# Swapping side chains on a minibinder against a Yx(FWY)xxD lipoprotein

A lysine stood out at this site, sitting on a loop just past a phenylalanine, with a glycine-rich loop and short helical stretches making up much of the remaining surface. The target was a Pseudomonadota lipoprotein with a Yx(FWY)xxD motif (possibly just one domain of it), and the binder was a 91-residue helical miniprotein. All structures and binding effects here were predicted from modelled interfaces, and none was measured.

Target sequence: MQLLRVSTALTALLLSTTVLAADAPPASSPLKSAHGVLVNSSGMTVYTYDKDAAGSGKSSCVETCARNWPPVTAGSAALAEPWSVVTREDGSKQLAHKGKPLYTFIKDKKEGDKTGDGVGGAWHVVTDPAR

Starting binder: VRELVEIVREYLRRRDLEKVIEYAEKALKEAKTEEEFMMLFKVLKEVMKKAKEWKNPDFANKTNQVMVEADDEYEELMKRIGKPPKEVFNF

Structure prediction before any mutation:
């Protein structure tokens, strides 16, 4: 009488899934200030556009305007005042500050560039109120 | 380019904003030399001055679009011929 014992030692490989915590922006401020103005996560100056009335829910720089003035994408993080989200006509989510949608300017090349300020009399940096 | 720039000025005087942009874009497509780009930059500054005076942000943005494109094409020209570009716009 032959007893074959097949010991299948399934070594359960404990896959330690290191869940890298997502690098969430600070809950109180999705953007920071640099050089006396608001900047995006890449350090590039952000702007408001005068045609975008505060709290209107509209982002008026569309199509080719938005090529020169890229909208600042809203992240998925919960926002508190003065931050909010505007849904653009194409369904994309744009970050707003004090109810005004935010943009960058394509001719700004590095942190500290503010070449969009005063363009057409309608584009403005966002000054830090604390400074 | 010189003829097209004068056409831009004429439509600007008539306040035909669509034609101003159309002919500014045509002048950009024809510009090949540094001198031609300088003529174009001069008229674009004139157009932007009127856009501000008229408080017309849509026209100002369309003008700015042509200015950005013209500056990019000029920088490419200067790079190709080995000359440093001038800073032509205070945006």
């Amino acid at each position: 009488m032959q007893l074959l014992r097949v010991s299948t030692a399934l070594t359960a490989l404990l896959l330690s899934t290191t869940v890298l915590a997502a690098d969430a922006p600070p809950a109180s401020s999705p953007l920071k200030s640099a050089h006396g103005v608001l900047v995006n996560s890449s350090g590039m100056t952000v702007y408001t556009y005068d045609k975008d009335a505060a709290g209107s829910g509209k982002s008026s720089c569309v199509e080719t305007c938005a090529r020169n003035w890229p909208p600042v994408t809203a992240g998925s993080a919960a926002l508190a005042e003065p931050w909010s989200v505007v849904t653009r006509e194409d369904g994309s989510k744009q970050l707003a500050h004090k109810g005004k949608p935010l943009y960058t300017f394509i001719k700004d090349k590095k942190e500290g560039d503010k070449t969009g300020d005063g363009v057409g009399g309608a584009w403005h940096v966002v000054t830090d109120p604390a400074r | 380019v010189r003829e097209l720039v004068e056409i831009v000025r004429e439509y600007l005087r008539r306040r035909d904003l669509e034609k101003v942009i159309e002919y500014a874009e045509k002048a950009l497509k024809e510009a090949k030399t540094e001198e031609e780009f300088m003529m174009l930059f001069k008229v674009l500054k004139e157009v932007m001055k009127k856009a501000k005076e008229w408080k017309n942000p849509d026209f100002a943005n369309k003008t700015n679009q042509v200015m950005v494109e013209a500056d990019d094409e000029y920088e490419e020209l200067m790079k190709r011929i080995g000359k440093p570009p001038k800073e032509v716009f205070n945006f």

In the starting model, the binder's fourth helix ran across the site. At one end, its Pro57 and Asp58 met target Tyr49 and Lys51. At the other, its Asp71 and Asp72 formed salt bridges with that lysine, target Lys107. Binder Met48 and Lys52, from the third helix, rested on target Gly120. Each trial began from the best design so far, and all swaps refer to binder positions.

## Trial 1: K52Y

The K52Y variant was predicted to bind less strongly than the starting design. Binder Lys52 had rested on target Gly120, but with tyrosine there the binder could not be placed reliably. Glycine exposes the backbone to close approach, which may suit a flexible chain better than a rigid ring. Lys52 stayed.

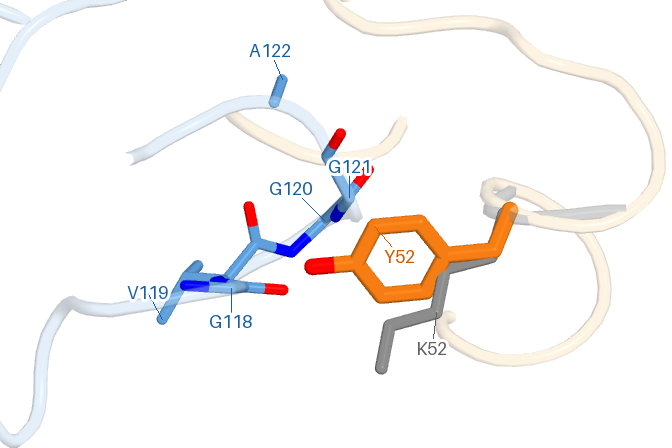
K52Y laid onto the earlier pose beside target Gly118 to Ala122, with the old side chain gray, the new one orange and target residues blue. Throughout, dashed lines are the polar contacts of just the one model drawn; some don't hold up in repeat predictions, and the text doesn't count them.

## Trial 2: K49E and V66I

The predicted effect of K49E with V66I was favorable, and both were carried forward. Neither position, on the third and fourth helices respectively, touched the target consistently before or after. Some packing even disappeared, including that of binder Phe91 on target Phe105 and Lys107. The contacts did not explain the gain, and neither swap could be credited alone.

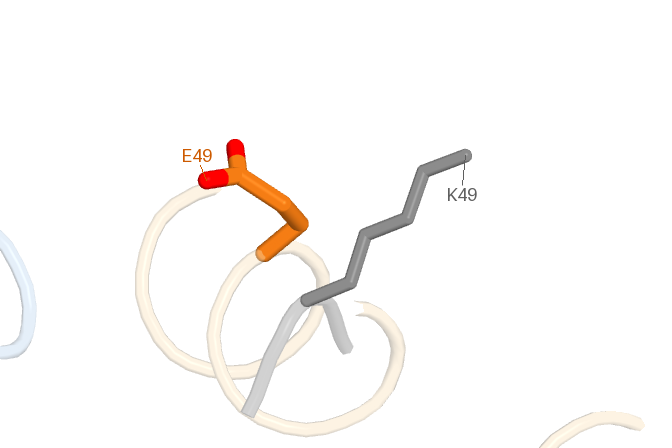
K49E, with no target residue near enough to draw.

## Trial 3: D72K

The computed outcome of D72K was a large loss of binding. Binder Asp72 had formed a salt bridge with target Lys107, and the variant had no dependable docking position. Replacing that attraction with a like charge probably made the two surfaces repel, so Asp72 was kept.

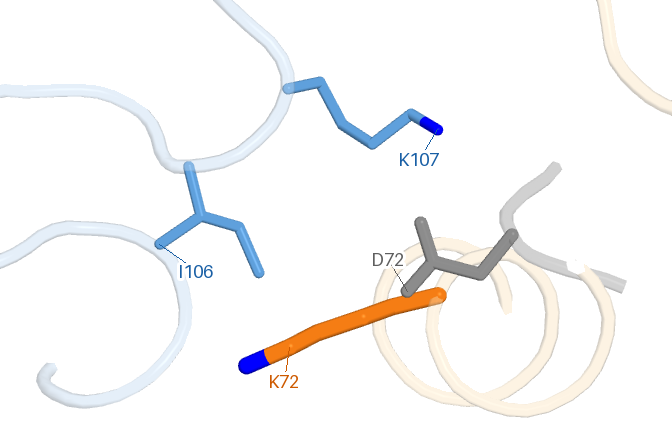
D72K near target Ile106 and Lys107.

## Trial 4: K52N and N64Y

In silico, affinity declined sharply with K52N and N64Y. Binder Lys52 had lain against target Gly120, and binder Asn64 against target Phe105 and Val119. No credible arrangement emerged for the variant. Asparagine might have been too short at 52, or tyrosine too bulky at 64, but the pair could not be separated and both were dropped.

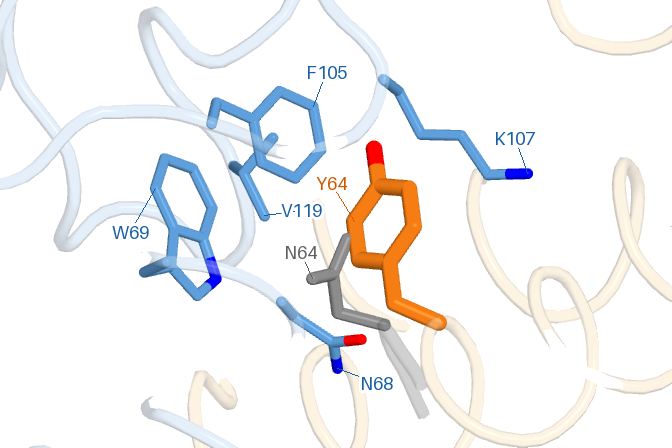
N64Y among target Asn68, Trp69, Phe105, Lys107 and Val119.

## Trial 5: Q65N and E69K

Predicted binding after Q65N and E69K was much stronger, making this the best design so far. Binder Gln65 had packed against target Thr64. Asparagine, one methylene shorter, kept that contact and added a hydrogen bond to target Asn68. Binder position 69 had no persistent contact just before or after the swap.

The surroundings also adjusted. The backbone of binder Pro57 gained a hydrogen bond to target Tyr49, while binder Asp58 and Met48 packed on target Lys51 and Val119 respectively. Binder Asn61 gave up its hydrogen bonds to target Tyr49 and Trp123. The shorter amide may have seated the helix better, although the gain belonged to the pair.

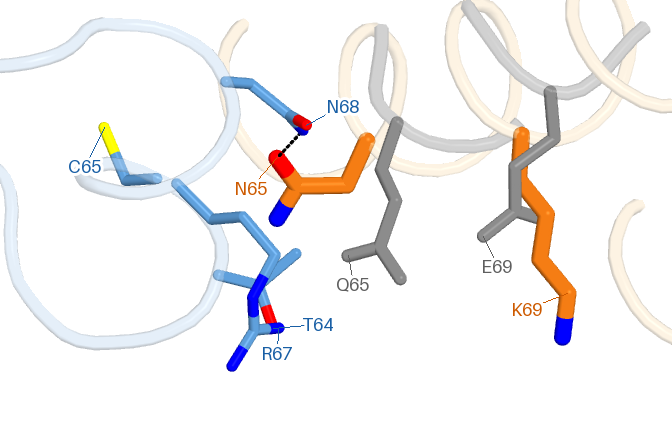
Q65N and E69K beside target Thr64, Cys65, Arg67 and Asn68.

## Trial 6: A60L

The A60L variant was expected to bind far less strongly than the best design so far. Binder Ala60 had sat directly against target Gly120, and with leucine the model found no convincing fit. A methyl group lying against backbone leaves little spare room, so leucine probably held the helix away from the loop. Ala60 remained.

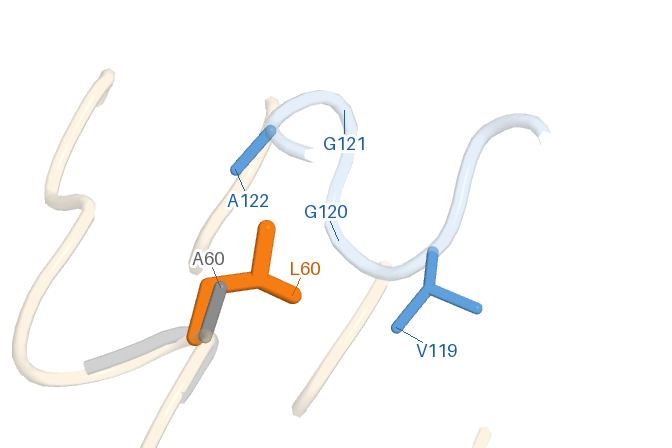
A60L laid onto the earlier pose, next to target Val119 to Ala122.

## Trial 7: E49K and N65Q

The modelled effect of E49K with N65Q, both returns to starting residues, was strongly unfavorable. Binder Asn65 had engaged target Thr64 and Asn68, whereas glutamine made no lasting contact and the binder docked differently. Position 49 of the binder stayed off the target either way. This was consistent with asparagine helping to locate the helix, though the charge reversal could also have contributed. Neither reversion was kept.

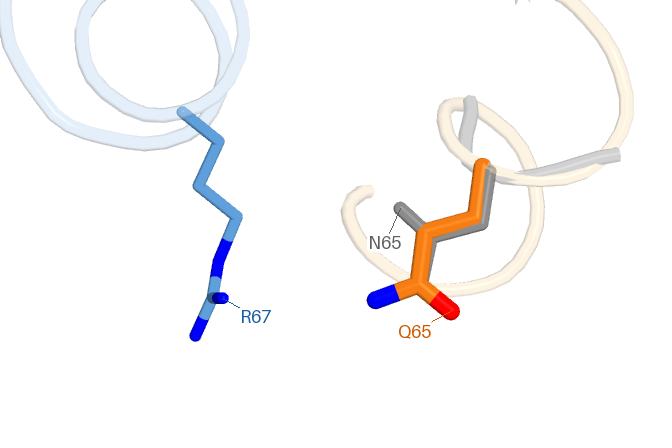
N65Q near target Arg67, with the old binder laid onto the new pose.

## Trial 8: N65S

The predicted outcome of N65S was a loss of binding. Serine still hydrogen-bonded to target Asn68 but no longer packed on target Thr64. The neighboring adjustments from trial 5 also reversed, with binder Asn61 regaining its hydrogen bonds and Pro57 losing its own. Since this swap came alone, it suggested that bonding to Asn68 was not enough and that asparagine's extra reach mattered too. Asn65 was retained.

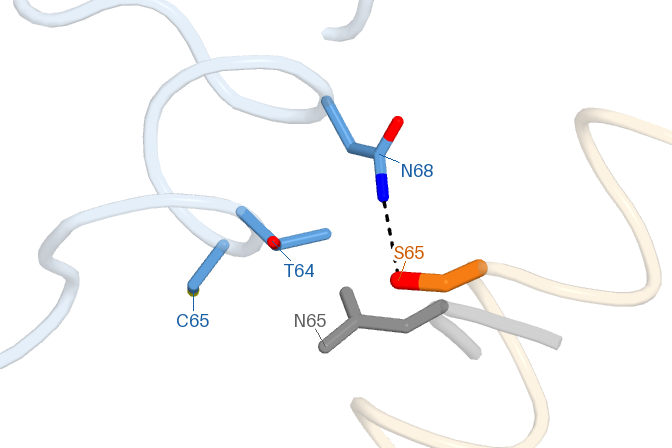
N65S facing target Thr64, Cys65 and Asn68.

## Trial 9: K52R and N61L

Computed affinity fell steeply with K52R and N61L. Arginine kept binder position 52 on target Gly120 and Gly121 and added a hydrogen bond to the backbone of target Gly118. Leucine touched target Cys65, as binder Asn61 had, and binder Asn64 gained a hydrogen bond to target Trp69.

However, binder Pro57 lost hold of target Tyr49, and binder Phe89 left target Thr115. The new bonds may have come at the cost of the wider fit, and both swaps were discarded.

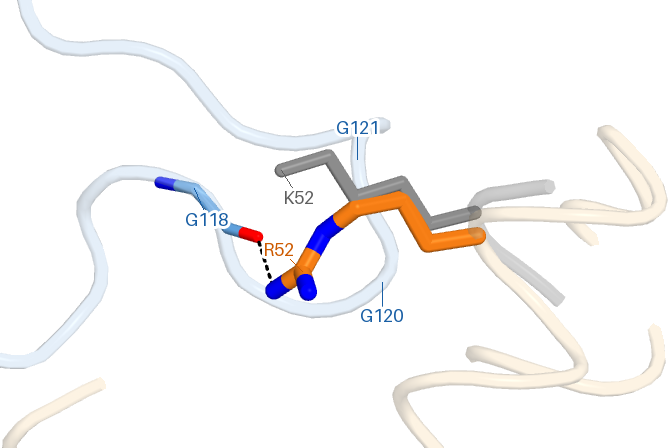
K52R against target Gly118, Gly120 and Gly121.

## Trial 10: K52E and F91Y

Binding after K52E and F91Y was predicted to be much weaker. Glutamate covered the same target glycines as lysine, Gly120 and Gly121, while the binder's terminal ring moved from target Val119 to Phe105. A negative charge on the loop carrying target Asp117 could have been costly, as could the displaced ring. The contacts did not settle it, and neither swap was adopted.

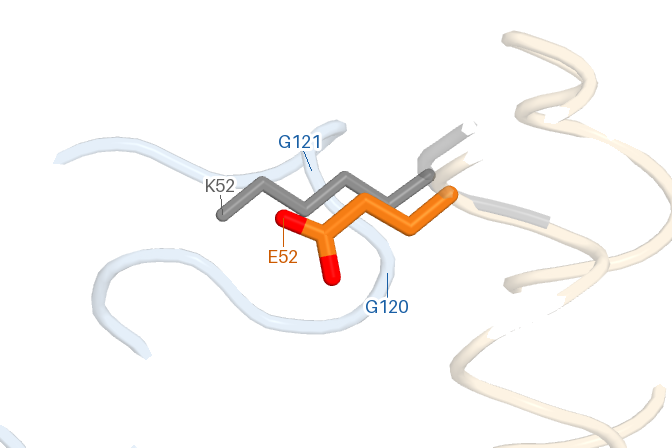
K52E beside target Gly120 and Gly121.

## Trial 11: V47A

The V47A variant was predicted to bind more strongly and became the best design so far. Neither residue at this third-helix position made a sustained target contact. Binder Lys52 stopped packing on target Gly120, though their backbones were hydrogen-bonded in the resulting design, and binder Val68 left target Ile106. Alanine favors helices more than valine does, so the benefit may have arisen within the binder, but the contacts gave no direct explanation.

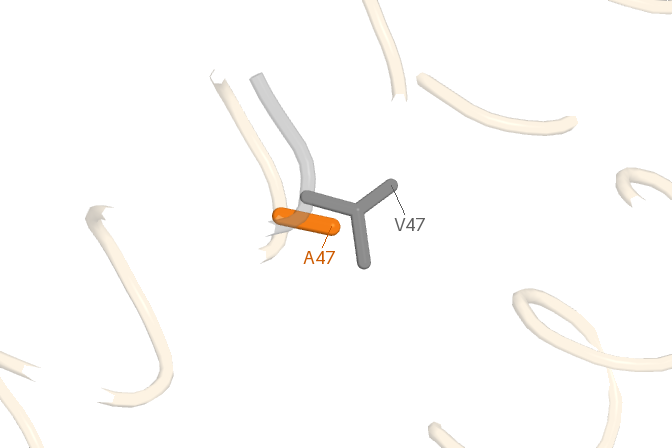
V47A, with no target residue within drawing range.

## Trial 12: N65D and D72E

The computed effect of N65D with D72E was very unfavorable. Aspartate at binder position 65 preserved the contacts with target Thr64 and Asn68, but glutamate at 72 only grazed target Lys107, where Asp72 had made a salt bridge. The backbone hydrogen bonds of binder Lys52 and Pro57 were also lost. Side-chain length may have mattered as well as charge at 72, though the added charge at 65 could share the blame. Both were dropped.

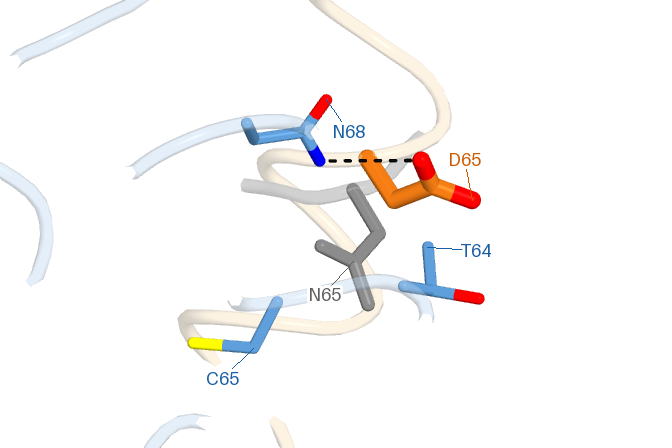
N65D beside target Thr64, Cys65 and Asn68.

## Trial 13: K52Y and N65S

The modelled outcome of K52Y with N65S was a major loss of binding. Binder Lys52 had held target Gly120 and Gly121, and binder Asn65 had held target Thr64 and Asn68. The variant's placement was too uncertain to read new contacts. Each swap had already lowered predicted binding separately, and together they probably disturbed both patches. Neither was kept.

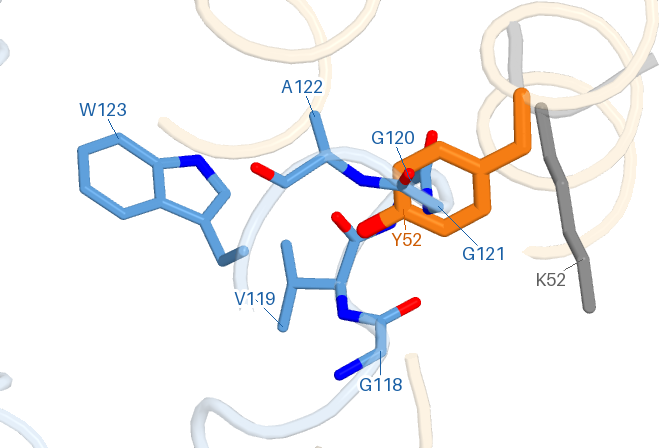
K52Y laid onto the earlier pose, alongside target Gly118 to Trp123.

## Trial 14: M48L

In silico, the M48L variant's affinity was about on par with the best design so far. Leucine packed on target Val119 and Gly120 just as binder Met48 had, suggesting that either medium-sized hydrophobic side chain could cover this spot. With no clear gain, Met48 stayed.

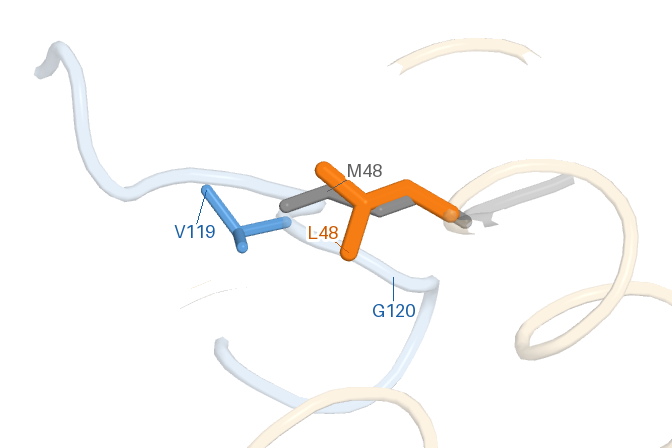
M48L against target Val119 and Gly120.

## Trial 15: N64L

Predicted binding after N64L was weaker. Binder Asn64 had touched target Val119, and leucine reached target Trp69 and Phe105 as well, a seemingly natural hydrophobic match. But the backbone hydrogen bonds from binder Lys52 to target Gly120 and from binder Pro57 to target Tyr49 disappeared. Filling this space may have nudged the helix out of position, so Asn64 was retained.

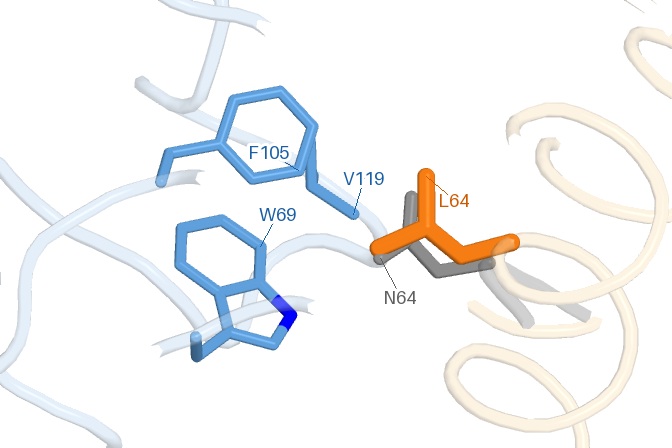
N64L among target Trp69, Phe105 and Val119.

## Trial 16: D58Q

The D58Q variant was computed to bind much less strongly. Binder Asp58 had both packed against target Lys51 and formed a salt bridge with it. Neutral glutamine found no regular partner, and the binder took up a different position. That charge pair probably anchored the start of the fourth helix, and Asp58 stayed.

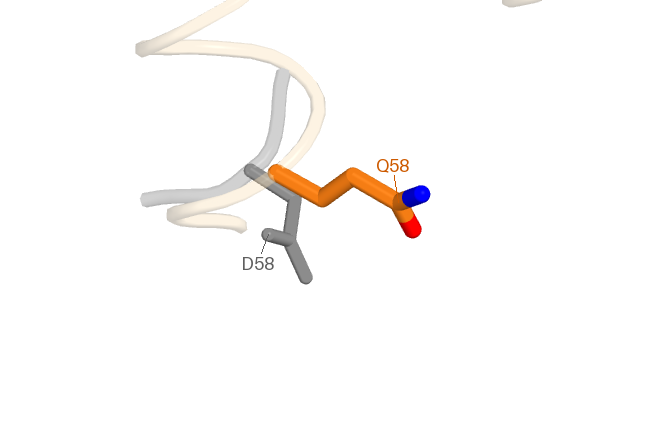
D58Q with the old binder laid onto the new pose and no target residue close enough to show.

## Trial 17: K52M and F89R

The predicted effect of K52M with F89R was heavily unfavorable. Methionine at binder position 52 lay on target Gly120 and Gly121, but the backbone hydrogen bond was gone. Binder Phe89 had nestled against target Phe105, Lys107 and Thr115, whereas arginine made no stable contact. Trading a ring for a positive charge beside Lys107 was a plausible cause, though not an isolated one. Both swaps were set aside.

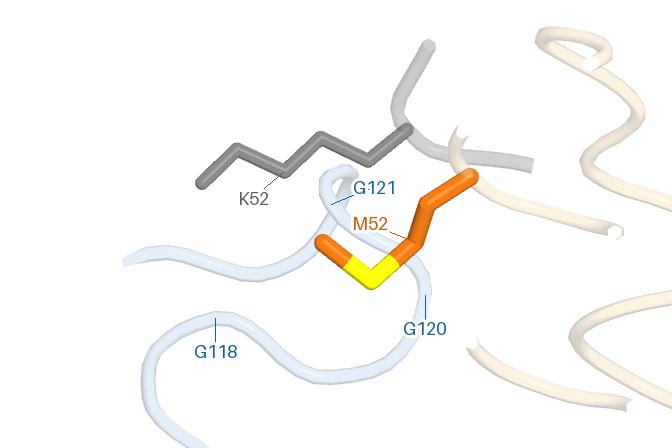
K52M near target Gly118, Gly120 and Gly121.

## Trial 18: N64F and E75Q

The computed outcome of N64F with E75Q was a large loss of binding. Binder Asn64 had packed on target Val119, and binder Glu75 had formed salt bridges with target Lys107 and Lys109. The variant gave no trustworthy complex. Crowding at 64 would fit the tyrosine and leucine results, but losing the charge at 75 could also have hurt. Neither was carried forward.

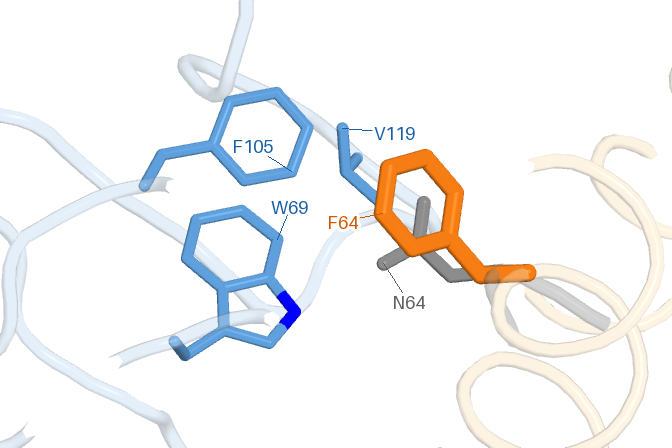
N64F beside target Trp69, Phe105 and Val119.

## The resulting design

The best design overall came from trial 11 and carried V47A, K49E, Q65N, V66I and E69K. It was predicted to bind far better than the start, with a confidently modelled interface.

Final binder: VRELVEIVREYLRRRDLEKVIEYAEKALKEAKTEEEFMMLFKVLKEAMEKAKEWKNPDFANKTNNIMVKADDEYEELMKRIGKPPKEVFNF

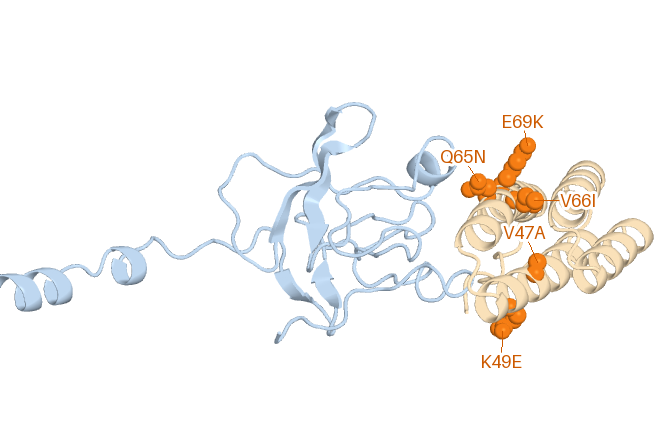
The final complex, with the target pale blue, the binder pale orange and side chains that differ from the start as orange spheres.

## What this target wanted from a binder

The predictions favored acidic residues at both ends of the contact helix: binder Asp58 facing target Lys51, and binder Asp71, Asp72 and Glu75 around target Lys107 and Lys109. Single swaps supported this at 58 and 72. Between those ends, they favored asparagine at binder position 65, reaching both target Thr64 and Asn68.

Against the target's glycine loop, the models preferred a close fit, with binder Ala60 small, Asn64 compact, Lys52 unchanged and either methionine or leucine at 48. Binder Phe89 and Phe91 covered the patch around target Phe105 and Val119, though neither was tested alone. Swaps away from the interface also helped, for less clear reasons.

The things to avoid, by these predictions, were a positive charge at 72, a neutral residue at 58, a ring at 52 and larger hydrophobic side chains at 60 or 64. Extra local contacts did not pay when the backbone hydrogen bond between binder Pro57 and target Tyr49 was lost along the way.